Engineer: The target is the bacterial LexA repressor: MDLGYTPRQGQYLAFIYYYTKLQGVPPAEADMARYFRVSPPTVHEMVKTLDRQGFIARQPGAPRSIRLLVTRADLPDLE

The starting antibody Fv, with its heavy (HC) and light (LC) chains each numbered sequentially, is: VH: QVQLVQSGAEVKKPGSSVKVSCKASGGDFTDYHIHWVRQAPGQGLEWIGRIYPEDGYTNYNQKFKGRATITADKSTSTAYMELSSLRSEDTAVYYCARNDEEYYSAFAYWGQGTLVTVSS VL: QIQLTQSPSSLSASVGDRVTITCSASSSEYALYWYQQKPGKAPKAWIYYDNELASGVPSRFSGSGSGTDYTLTISSLQPEDFATYYCQQLLARSATFGGGTKVEIK

A model of the two together, with the target as the first chain:
């Protein structure tokens, strides 16, 4: 799938999808930091990049406000 | 302050092409999406496409795919929209718009509009 | 793909009336944005992310939405509120606008 996201960005998008499906709410940045084993600032910069590039929407300052702007068909497998 | 200044009105014949420019100032040109939206007389807003100058990636409304080409020149902070094979129904005001600094899906800044008239 | 249906397409109301316009989306998952456009002018961003007023928008305006139905409400219509209002969503880096609702003041 080529909407212009990188493989790493695709993994974050896939995680957001499946986390939300399983948990009933979007992941917090801490949930992503734990899953990907990266620092909180690294996750925050990724989330800002996904937002800026048009792959997610979020409400700044509101936790768990991420909405995907891609369909399930556009998502890679979660590794 | 963010400003988008568009090129002037154009009168075109059917079958020709038009290229409208949109010069951005007051922000980092490469960090924001430039969208093109048109509005035929008395009609609603119709999204044509977009470019993200940082990555050069474009997306088009399927209706215009094959006829619309959106480009950006980083050195002049200018986006362009070219529409080919013009028909009378392409008569419209063409707007460029830039996204908000925080809500990247919102079109926060708009150019003044460029009237393109296609007449035989 | 996104489909946005605005209703009504137009309405006429008196100063002081409560006005509600609706944007029905084909999917409930996406944030929705509202724009105000006056004749001869470019649209202006009005309401962000379902319910956040853009800077300078009077507090008589509000947005709400959940599920597939989103609303813009004017609690007490003023003469300067006559305009056409458009909703918009993004998906896959592509935008869609609703057909617009024209608000006329008697």
């Amino acid at each position: 799938m080529d909407l212009g996201y990188t493989p790493r960005q695709g993994q974050y998008l896939a995680f957001i999808y499946y986390y939300t499906k399983l948990q009933g709410v979007p992941p917090a940045e801490a949930d992503m930091a734990r899953y990907f084993r990266v620092s909180p600032p690294t996750v925050h910069e990724m989330v800002k990049t996904l937002d800026r590039q048009g792959f997610i929407a979020r409400q700044p300052g509101a936790p768990r406000s991420i909405r995907l702007l891609v369909t399930r068909a556009d998502l890679p497998d979660l590794e | 302050q963010v400003q988008l200044v568009q090129s002037g009105a154009e009168v075109k014949k059917p079958g020709s092409s038009v290229k409208v420019s949109c010069k951005a100032s007051g922000g980092d040109f490469t960090d924001y999406h430039i969208h093109w939206v048109r509005q035929a007389p008395g009609q609603g807003l119709e999204w044509i496409g977009r470019i993200y100058p940082e990555d050069g990636y474009t997306n088009y409304n399927q209706k215009f795919k094959g006829r619309a080409t959106i480009t950006a020149d980083k050195s002049t902070s200018t986006a362009y929209m070219e529409l080919s094979s013009l028909r009378s129904e392409d008569t419209a005001v063409y707007y460029c718009a830039r996204n908000d600094e925080e809500y990247y899906s919102a079109f926060a800044y708009w150019g003044q509009g460029t009237l393109v008239t296609v007449s035989s | 793909q996104i489909q946005l249906t605005q209703s009504p397409s137009s309405l006429s109301a008196s100063v002081g009336d409560r006005v509600t316009i609706t944007c029905s989306a084909s999917s409930s998952e996406y944030a929705l944005y509202w724009y105000q456009q006056k004749p001869g002018k470019a649209p202006k961003a009005w309401i962000y992310y379902d319910n956040e007023l853009a800077s300078g928008v009077p507090s008589r305006f509000s947005g709400s939405g959940s599920g597939t139905d989103y609303t813009l409400t004017i609690s007490s219509l003023q003469p300067e509120d006559f305009a056409t209002y458009y909703c918009q969503q993004l998906l896959a880096r592509s935008a869609t606008f609703g057909g617009g609702t024209k608000v006329e003041i008697k």

Analyst: All structures and binding changes here are computed predictions, not laboratory measurements.

Engineer: The first candidate combines HC Y57N and E101R with LC A31I and L91T. What happens?

Analyst: Beforehand, HC Tyr57 contacts target Asp2 and Leu3, while HC Glu101 has no steady partner. LC Ala31 grazes target Arg67, and LC Leu91 rests on target Leu69, Val70 and Thr71. The candidate is a far better predicted binder and becomes the parent sequence. In a shifted pose, HC Arg101 lies against target Asp51 and Arg52, despite the latter's like charge, and LC Ile31 against target Arg67. HC Tyr104 gains a backbone hydrogen bond with target Arg58. These gains may outweigh the contacts surrendered at HC 57 and LC 91.

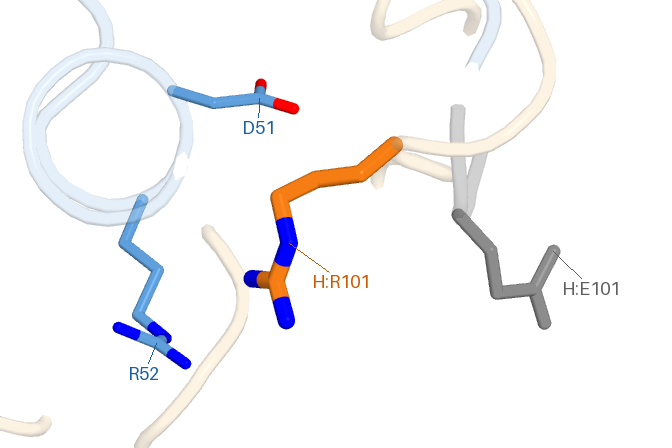
HC E101R beside target Asp51 and Arg52, with the old side chain in gray overlaid on the new pose, the new one in orange and the target in blue. The close-ups each come from a single predicted structure, whose polar contacts are dashed; some don't hold up in repeat predictions, and the text doesn't count them.

Engineer: What about HC Y32N alone?

Analyst: HC Tyr32 has no stable target contact. The substitution is computed to be favorable and is carried forward. The asparagine has none either, but HC Asp31 now meets target Arg52, and HC Tyr103 meets target Gln59, suggesting an indirect effect on the loops.

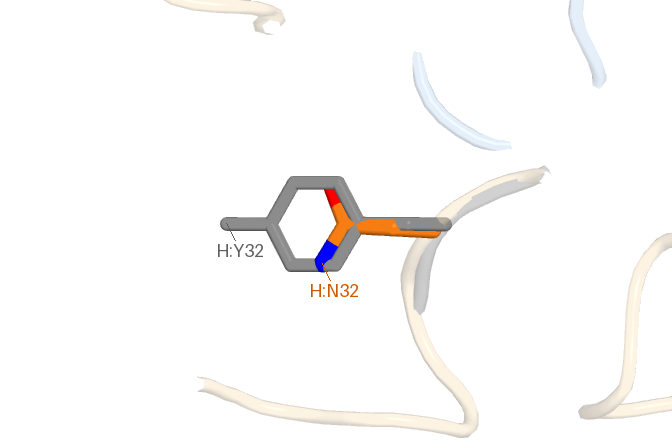
HC Y32N, with no target residue near enough to draw.

Engineer: And HC D31G, R101S and E102N with LC Y30F?

Analyst: HC Asp31 and Arg101 form salt bridges with target Arg52 and Asp51, respectively. HC Glu102 skims target Arg58 through Pro60, and LC Tyr30 covers target Leu69 through Thr71. This set is predicted to impair binding greatly. The pose moves, and both bridges and the HC Tyr104 backbone bond disappear, which together may explain the decline.

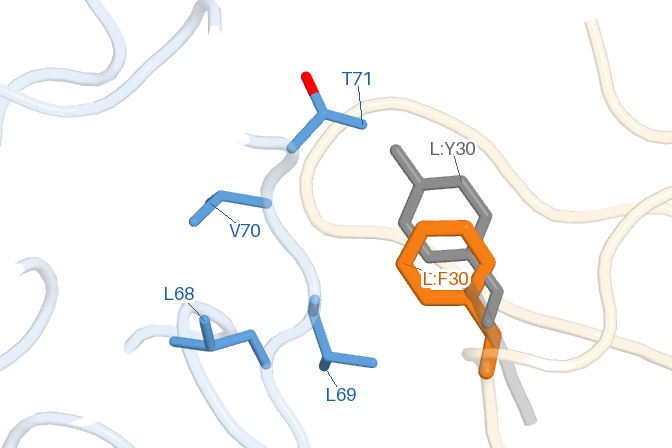
LC Y30F beside target Leu68 through Thr71.

Engineer: How does HC H33N fare?

Analyst: HC His33 hydrogen-bonds to the backbone of target Arg52. The candidate is a much poorer predicted binder. Asparagine only brushes target Arg52 through Gly54, probably lacking the reach or geometry to keep that bond.

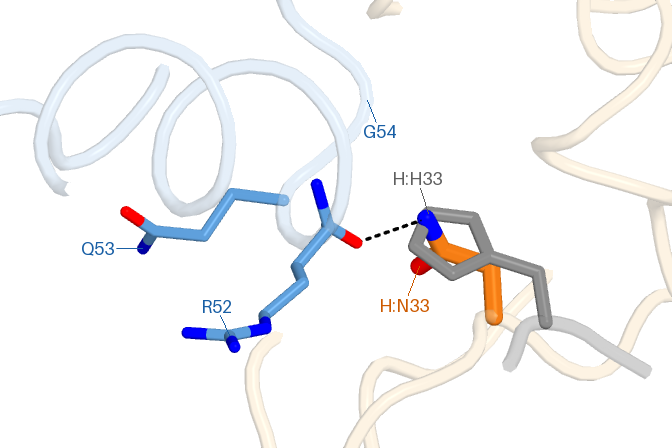
HC H33N near target Arg52, Gln53 and Gly54.

Engineer: What comes of HC R101E and E102N with LC Y30G?

Analyst: HC Arg101 touches target Asp51 and Arg52, HC Glu102 skims the target's Pro60 loop, and LC Tyr30 covers target Leu69 through Thr71. The combination is computed to be strongly unfavorable. HC Asn102 reaches target Pro60, but HC Glu101 disengages, LC Gly30 retains little contact, and the shifted pose lacks the HC Tyr104 backbone bond. Target Asp51 may repel the restored glutamate.

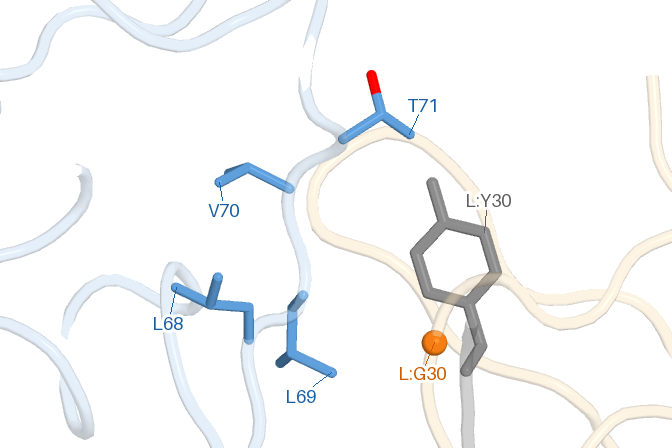
LC Y30G beside target Leu68 through Thr71.

Engineer: Suppose HC D31E comes with LC Y33W, Y49A and L90V?

Analyst: HC Asp31 pairs with target Arg52. LC Tyr33 grazes target Ala57, LC Tyr49 hydrogen-bonds to target Arg67, and LC Leu90 leans on target Leu69. This is a poorer predicted binder. HC Glu31 keeps the salt bridge, but the three new LC residues make little or no contact, and LC Arg93 loses its bridge to target Asp74. The thinner LC interface is a plausible cause.

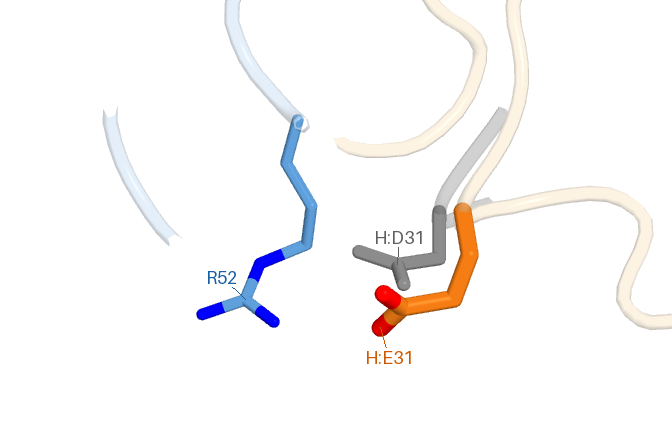
HC D31E next to target Arg52.

Engineer: What about HC D55T with LC Y30W, L90W and T91F?

Analyst: HC Asp55 lightly touches target Gln53, and all three LC residues meet target Leu69, Thr91 only faintly. These substitutions are predicted to impair binding severely. LC Trp30, Trp90 and Phe91 settle on target Arg67, Leu69 and Thr71, respectively, but the pose shifts and HC Arg101 loses its contacts. The added bulk may push the antibody out of register.

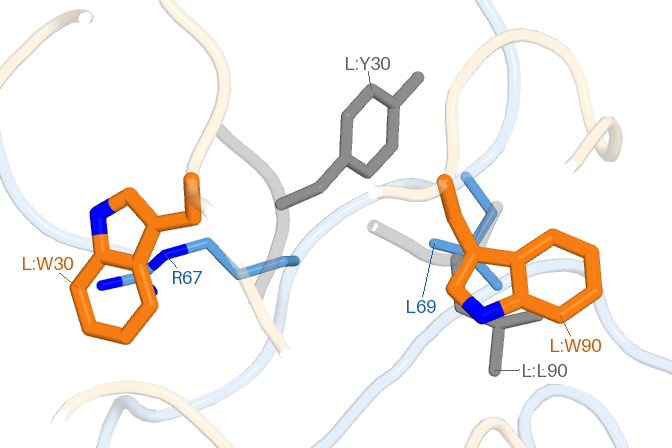
LC Y30W and L90W near target Arg67 and Leu69, with the old binder overlaid on the new pose.

Engineer: And HC R101Y, Y104F and S105D with LC R93Y?

Analyst: HC Arg101 bridges to target Asp51, which HC Ser105 grazes. HC Tyr104 lies along target Ala57 through Gln59, Ser65 and Arg67, while LC Arg93 touches target Leu3 and bridges to Asp74. The candidate is a far poorer predicted binder. The new aromatics all find packing partners, but both salt bridges and the backbone bond to target Arg58 vanish. HC Asp105 also sits near target Asp51, so worse polar matching is a likely reason.

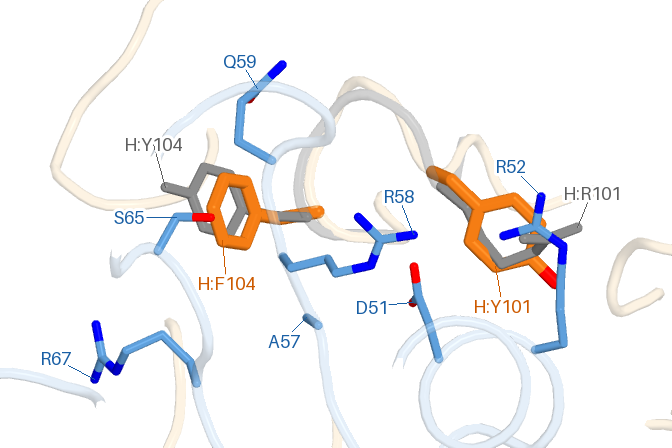
HC Y104F and R101Y among target Asp51, Arg52, Ala57 through Gln59, Ser65 and Arg67.

Engineer: How about HC E102R with LC Y33R and A92V?

Analyst: HC Glu102 skims target Arg58 through Pro60, and LC Tyr33 grazes target Ala57. LC Ala92 touches target Phe55 and Leu69, sharing a backbone hydrogen bond with the latter. The set is predicted to improve binding and gives the new parent sequence. LC Val92 keeps that bond and nestles against target Leu3, Gly54, Phe55 and Val70, while LC Ile31 gains target Leu69. Neither new arginine engages much, and HC Arg101 loses its salt bridge. Fuller hydrophobic packing may be responsible, although the valine's contribution is not isolated.

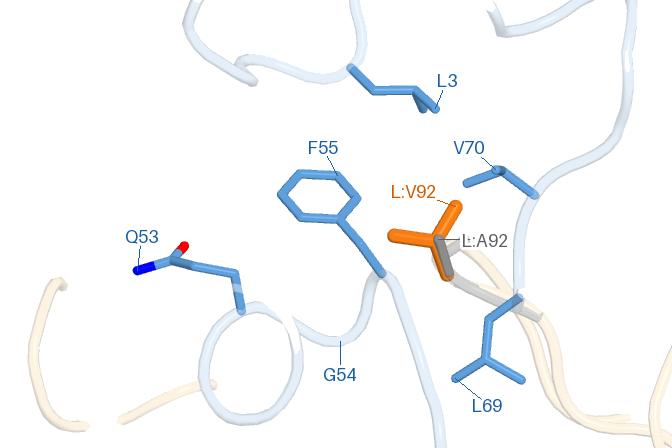
LC A92V among target Leu3, Gln53 through Phe55, Leu69 and Val70.

Engineer: What follows from HC H33L with LC E29Y, I31E and L90F?

Analyst: HC His33 bonds to target Arg52, and LC Glu29 skirts target Leu68, Thr71 and Arg72. LC Ile31 covers target Ala57, Arg67 and Leu69, sharing the last with LC Leu90. The change is computed to be highly unfavorable, and no reliable pose emerges. Leucine cannot supply the histidine's hydrogen bond, and glutamate may suit the partly nonpolar patch poorly.

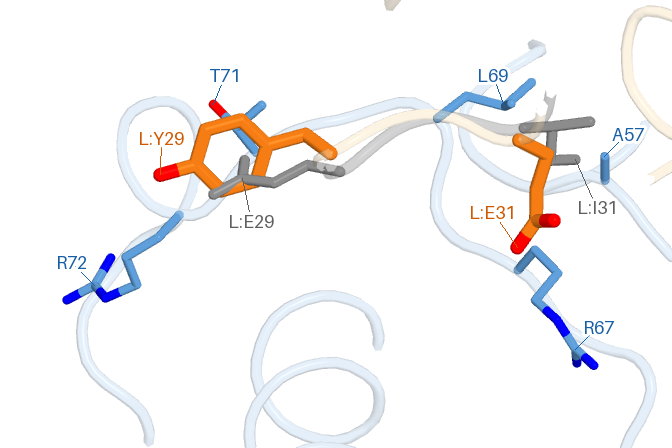
LC I31E and E29Y overlaid on the parent pose near target Ala57, Arg67, Leu69, Thr71 and Arg72.

Engineer: And HC D31E and R102N with LC Y30S?

Analyst: HC Asp31 bridges to target Arg52, HC Arg102 skims target Arg58 through Pro60, and LC Tyr30 covers target Leu69 through Thr71. Predicted binding is essentially unchanged, so the parent sequence stays. All three replacements make only glancing contact, suggesting that this bridge and the tyrosine's packing are dispensable here.

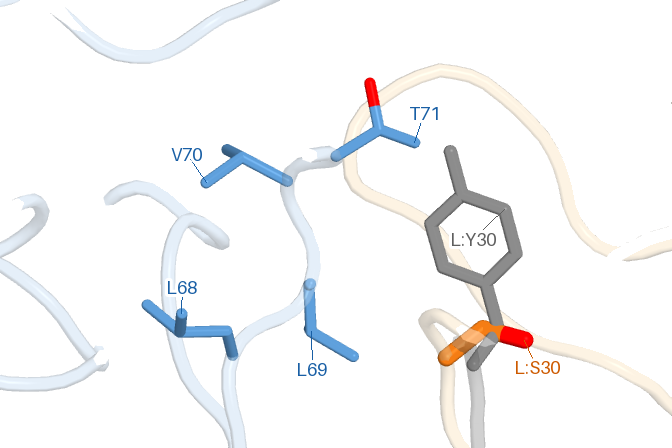
LC Y30S beside target Leu68 through Thr71.

Engineer: What do HC H33T, R102Q and Y104H do?

Analyst: HC His33 and Tyr104 bond to the target backbone at Arg52 and Arg58, respectively, while HC Arg102 only brushes the Arg58 loop. This is a much poorer predicted binder, with an uncertain placement. Disturbing two likely anchors together could account for it.

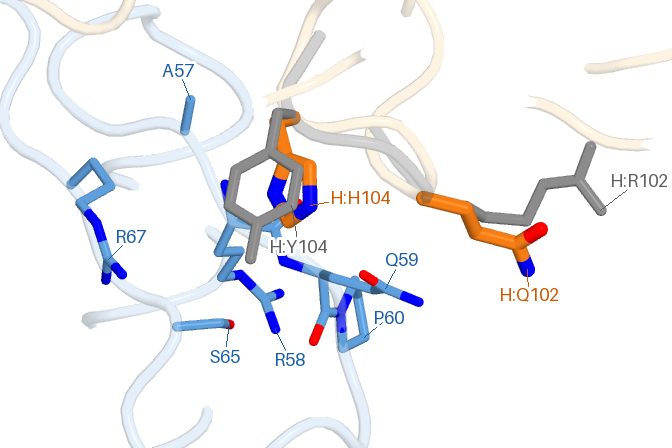
HC Y104H and R102Q overlaid on the parent pose near target Ala57 through Pro60, Ser65 and Arg67.

Engineer: What about HC Y52E, R101L, R102W and Y103R?

Analyst: HC Tyr52 and Arg101 both lean on target Arg52, with HC Arg101 also meeting target Asp51. HC Arg102 and Tyr103 graze target Arg58 and Gln59. The set is predicted to impair binding sharply. Lost packing around target Arg52 is a possible cause, but there is no dependable pose to show it.

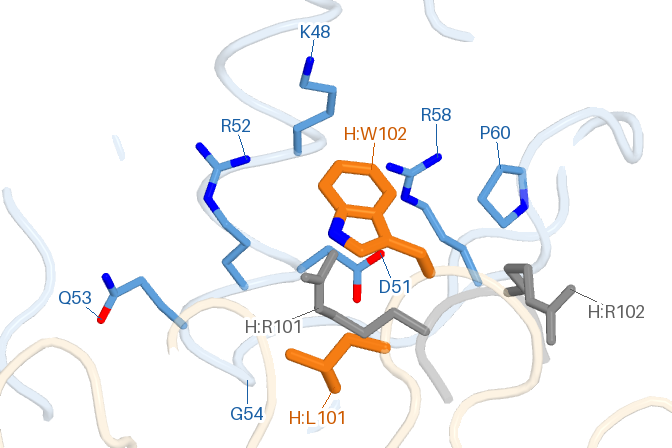
HC R102W and R101L overlaid on the parent pose near target Lys48, Asp51 through Gly54, Arg58 and Pro60.

Engineer: And HC R101D by itself?

Analyst: HC Arg101 lies against target Asp51 and Arg52. This single substitution is computed to be strongly unfavorable, leaving the pose unresolved. Aspartate probably loses the long side chain's packing while bringing negative charge toward target Asp51.

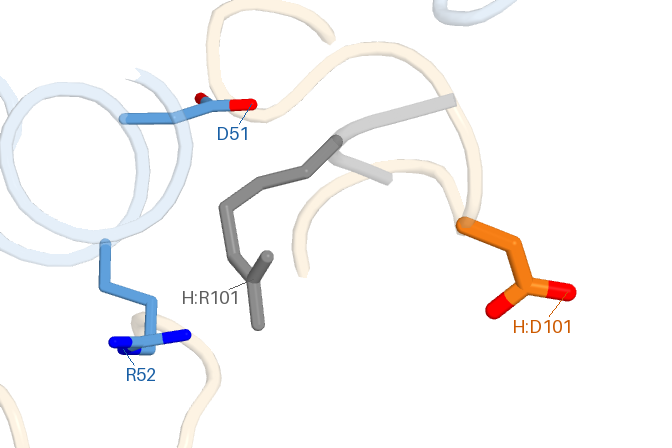
HC R101D overlaid on the parent pose beside target Asp51 and Arg52.

Engineer: How does LC T91Q compare?

Analyst: LC Thr91 just reaches target Leu69. The substitution is computed to be about neutral and is not kept. Glutamine makes similarly faint contact, and LC Tyr30 loses target Val70 at no apparent cost, so this position seems peripheral.

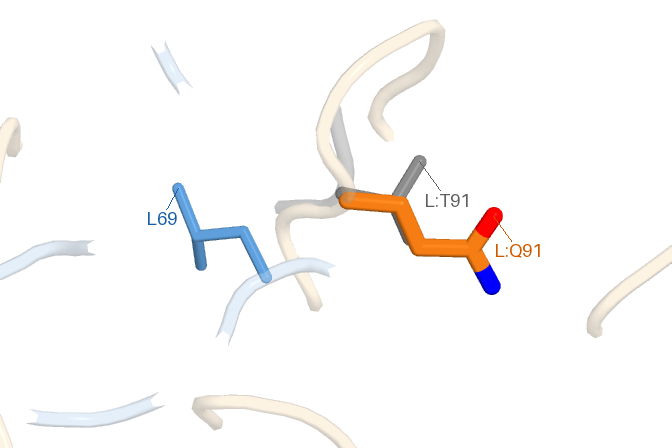
LC T91Q next to target Leu69.

Engineer: What happens with HC Y52N and LC E29N, Y30T and I31Q?

Analyst: HC Tyr52 rests on target Arg52, and LC Glu29 skirts target Leu68, Thr71 and Arg72. LC Tyr30 and Ile31 together cover target Ala57, Arg67 and Leu69 through Thr71. The candidate is a far poorer predicted binder and cannot be placed reliably. The polar replacements may sacrifice too much packing at once.

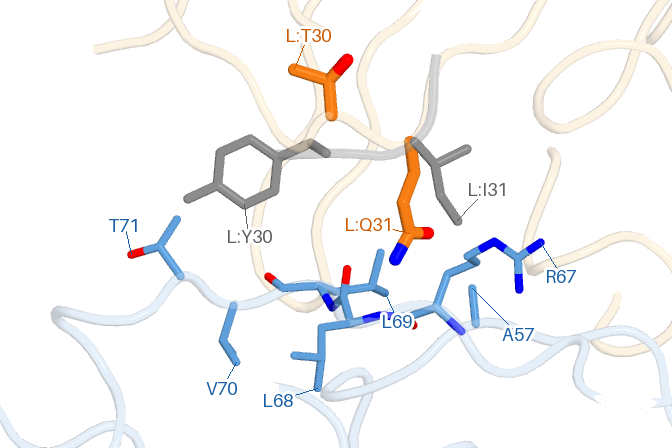
LC I31Q and Y30T overlaid on the parent pose near target Ala57 and Arg67 through Thr71.

Engineer: And LC Y49E, V92W and R93D?

Analyst: LC Tyr49 bonds to target Arg67, LC Val92 fits against the patch around target Phe55, and LC Arg93 bridges to target Asp74. The trio is predicted to impair binding greatly, with no trustworthy pose. Tryptophan may crowd the valine's site, and aspartate may repel target Asp74.

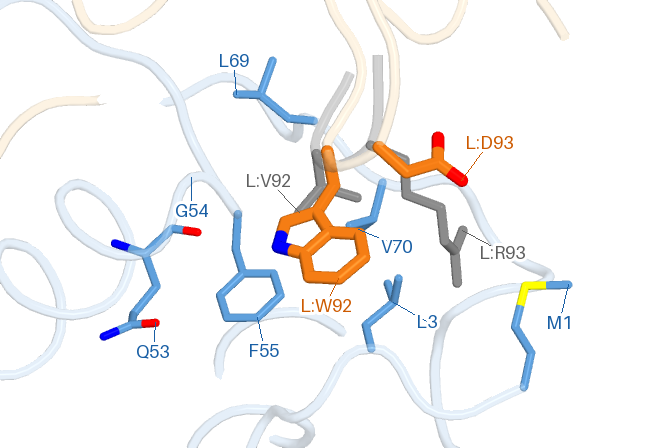
LC V92W and R93D overlaid on the parent pose near target Met1, Leu3, Gln53 through Phe55, Leu69 and Val70.

Engineer: Which sequence is best overall?

Analyst: It carries HC Y32N, Y57N, E101R and E102R with LC A31I, Y33R, L91T and A92V. It is a far better predicted binder than the start, with a confidently modelled interface: VH: QVQLVQSGAEVKKPGSSVKVSCKASGGDFTDNHIHWVRQAPGQGLEWIGRIYPEDGNTNYNQKFKGRATITADKSTSTAYMELSSLRSEDTAVYYCARNDRRYYSAFAYWGQGTLVTVSS VL: QIQLTQSPSSLSASVGDRVTITCSASSSEYILRWYQQKPGKAPKAWIYYDNELASGVPSRFSGSGSGTDYTLTISSLQPEDFATYYCQQLTVRSATFGGGTKVEIK

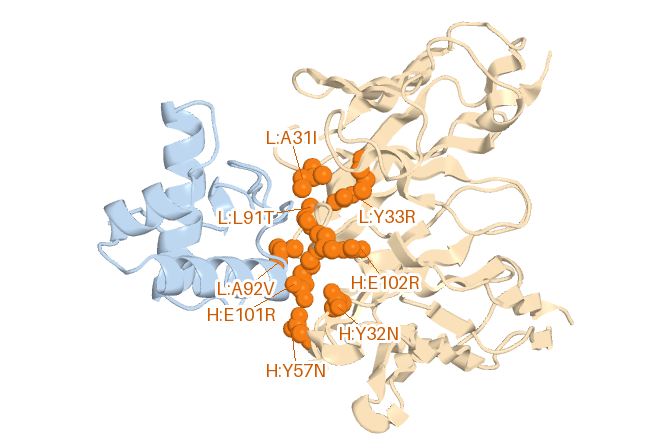
The final complex, with the target in pale blue, the binder in pale orange and the substituted side chains as orange spheres.

Engineer: What does this target want from a binder?

Analyst: Around target Asp51 and Arg52, the predictions favor a hydrogen-bonding histidine at HC 33 and a long, positive arginine at HC 101. Single substitutions support both, as well as asparagine over tyrosine at HC 32, which makes no steady contact.

The other preferences rest on combined substitutions and are less certain. The predictions favor tyrosines at HC 52 against target Arg52, at HC 104 along target Ala57 through Gln59, and at LC 49 against target Arg67. They favor moderately sized hydrophobic residues, LC Ile31, Leu90 and Val92, around target Leu69 and Phe55, and a positive LC Arg93 opposite target Asp74. HC 31 and 102 and LC 30 and 91 tolerate some variation. The predictions argue against shortening HC His33, placing acids near target Asp51 or Asp74, and crowding LC 90 through 92 with large aromatics.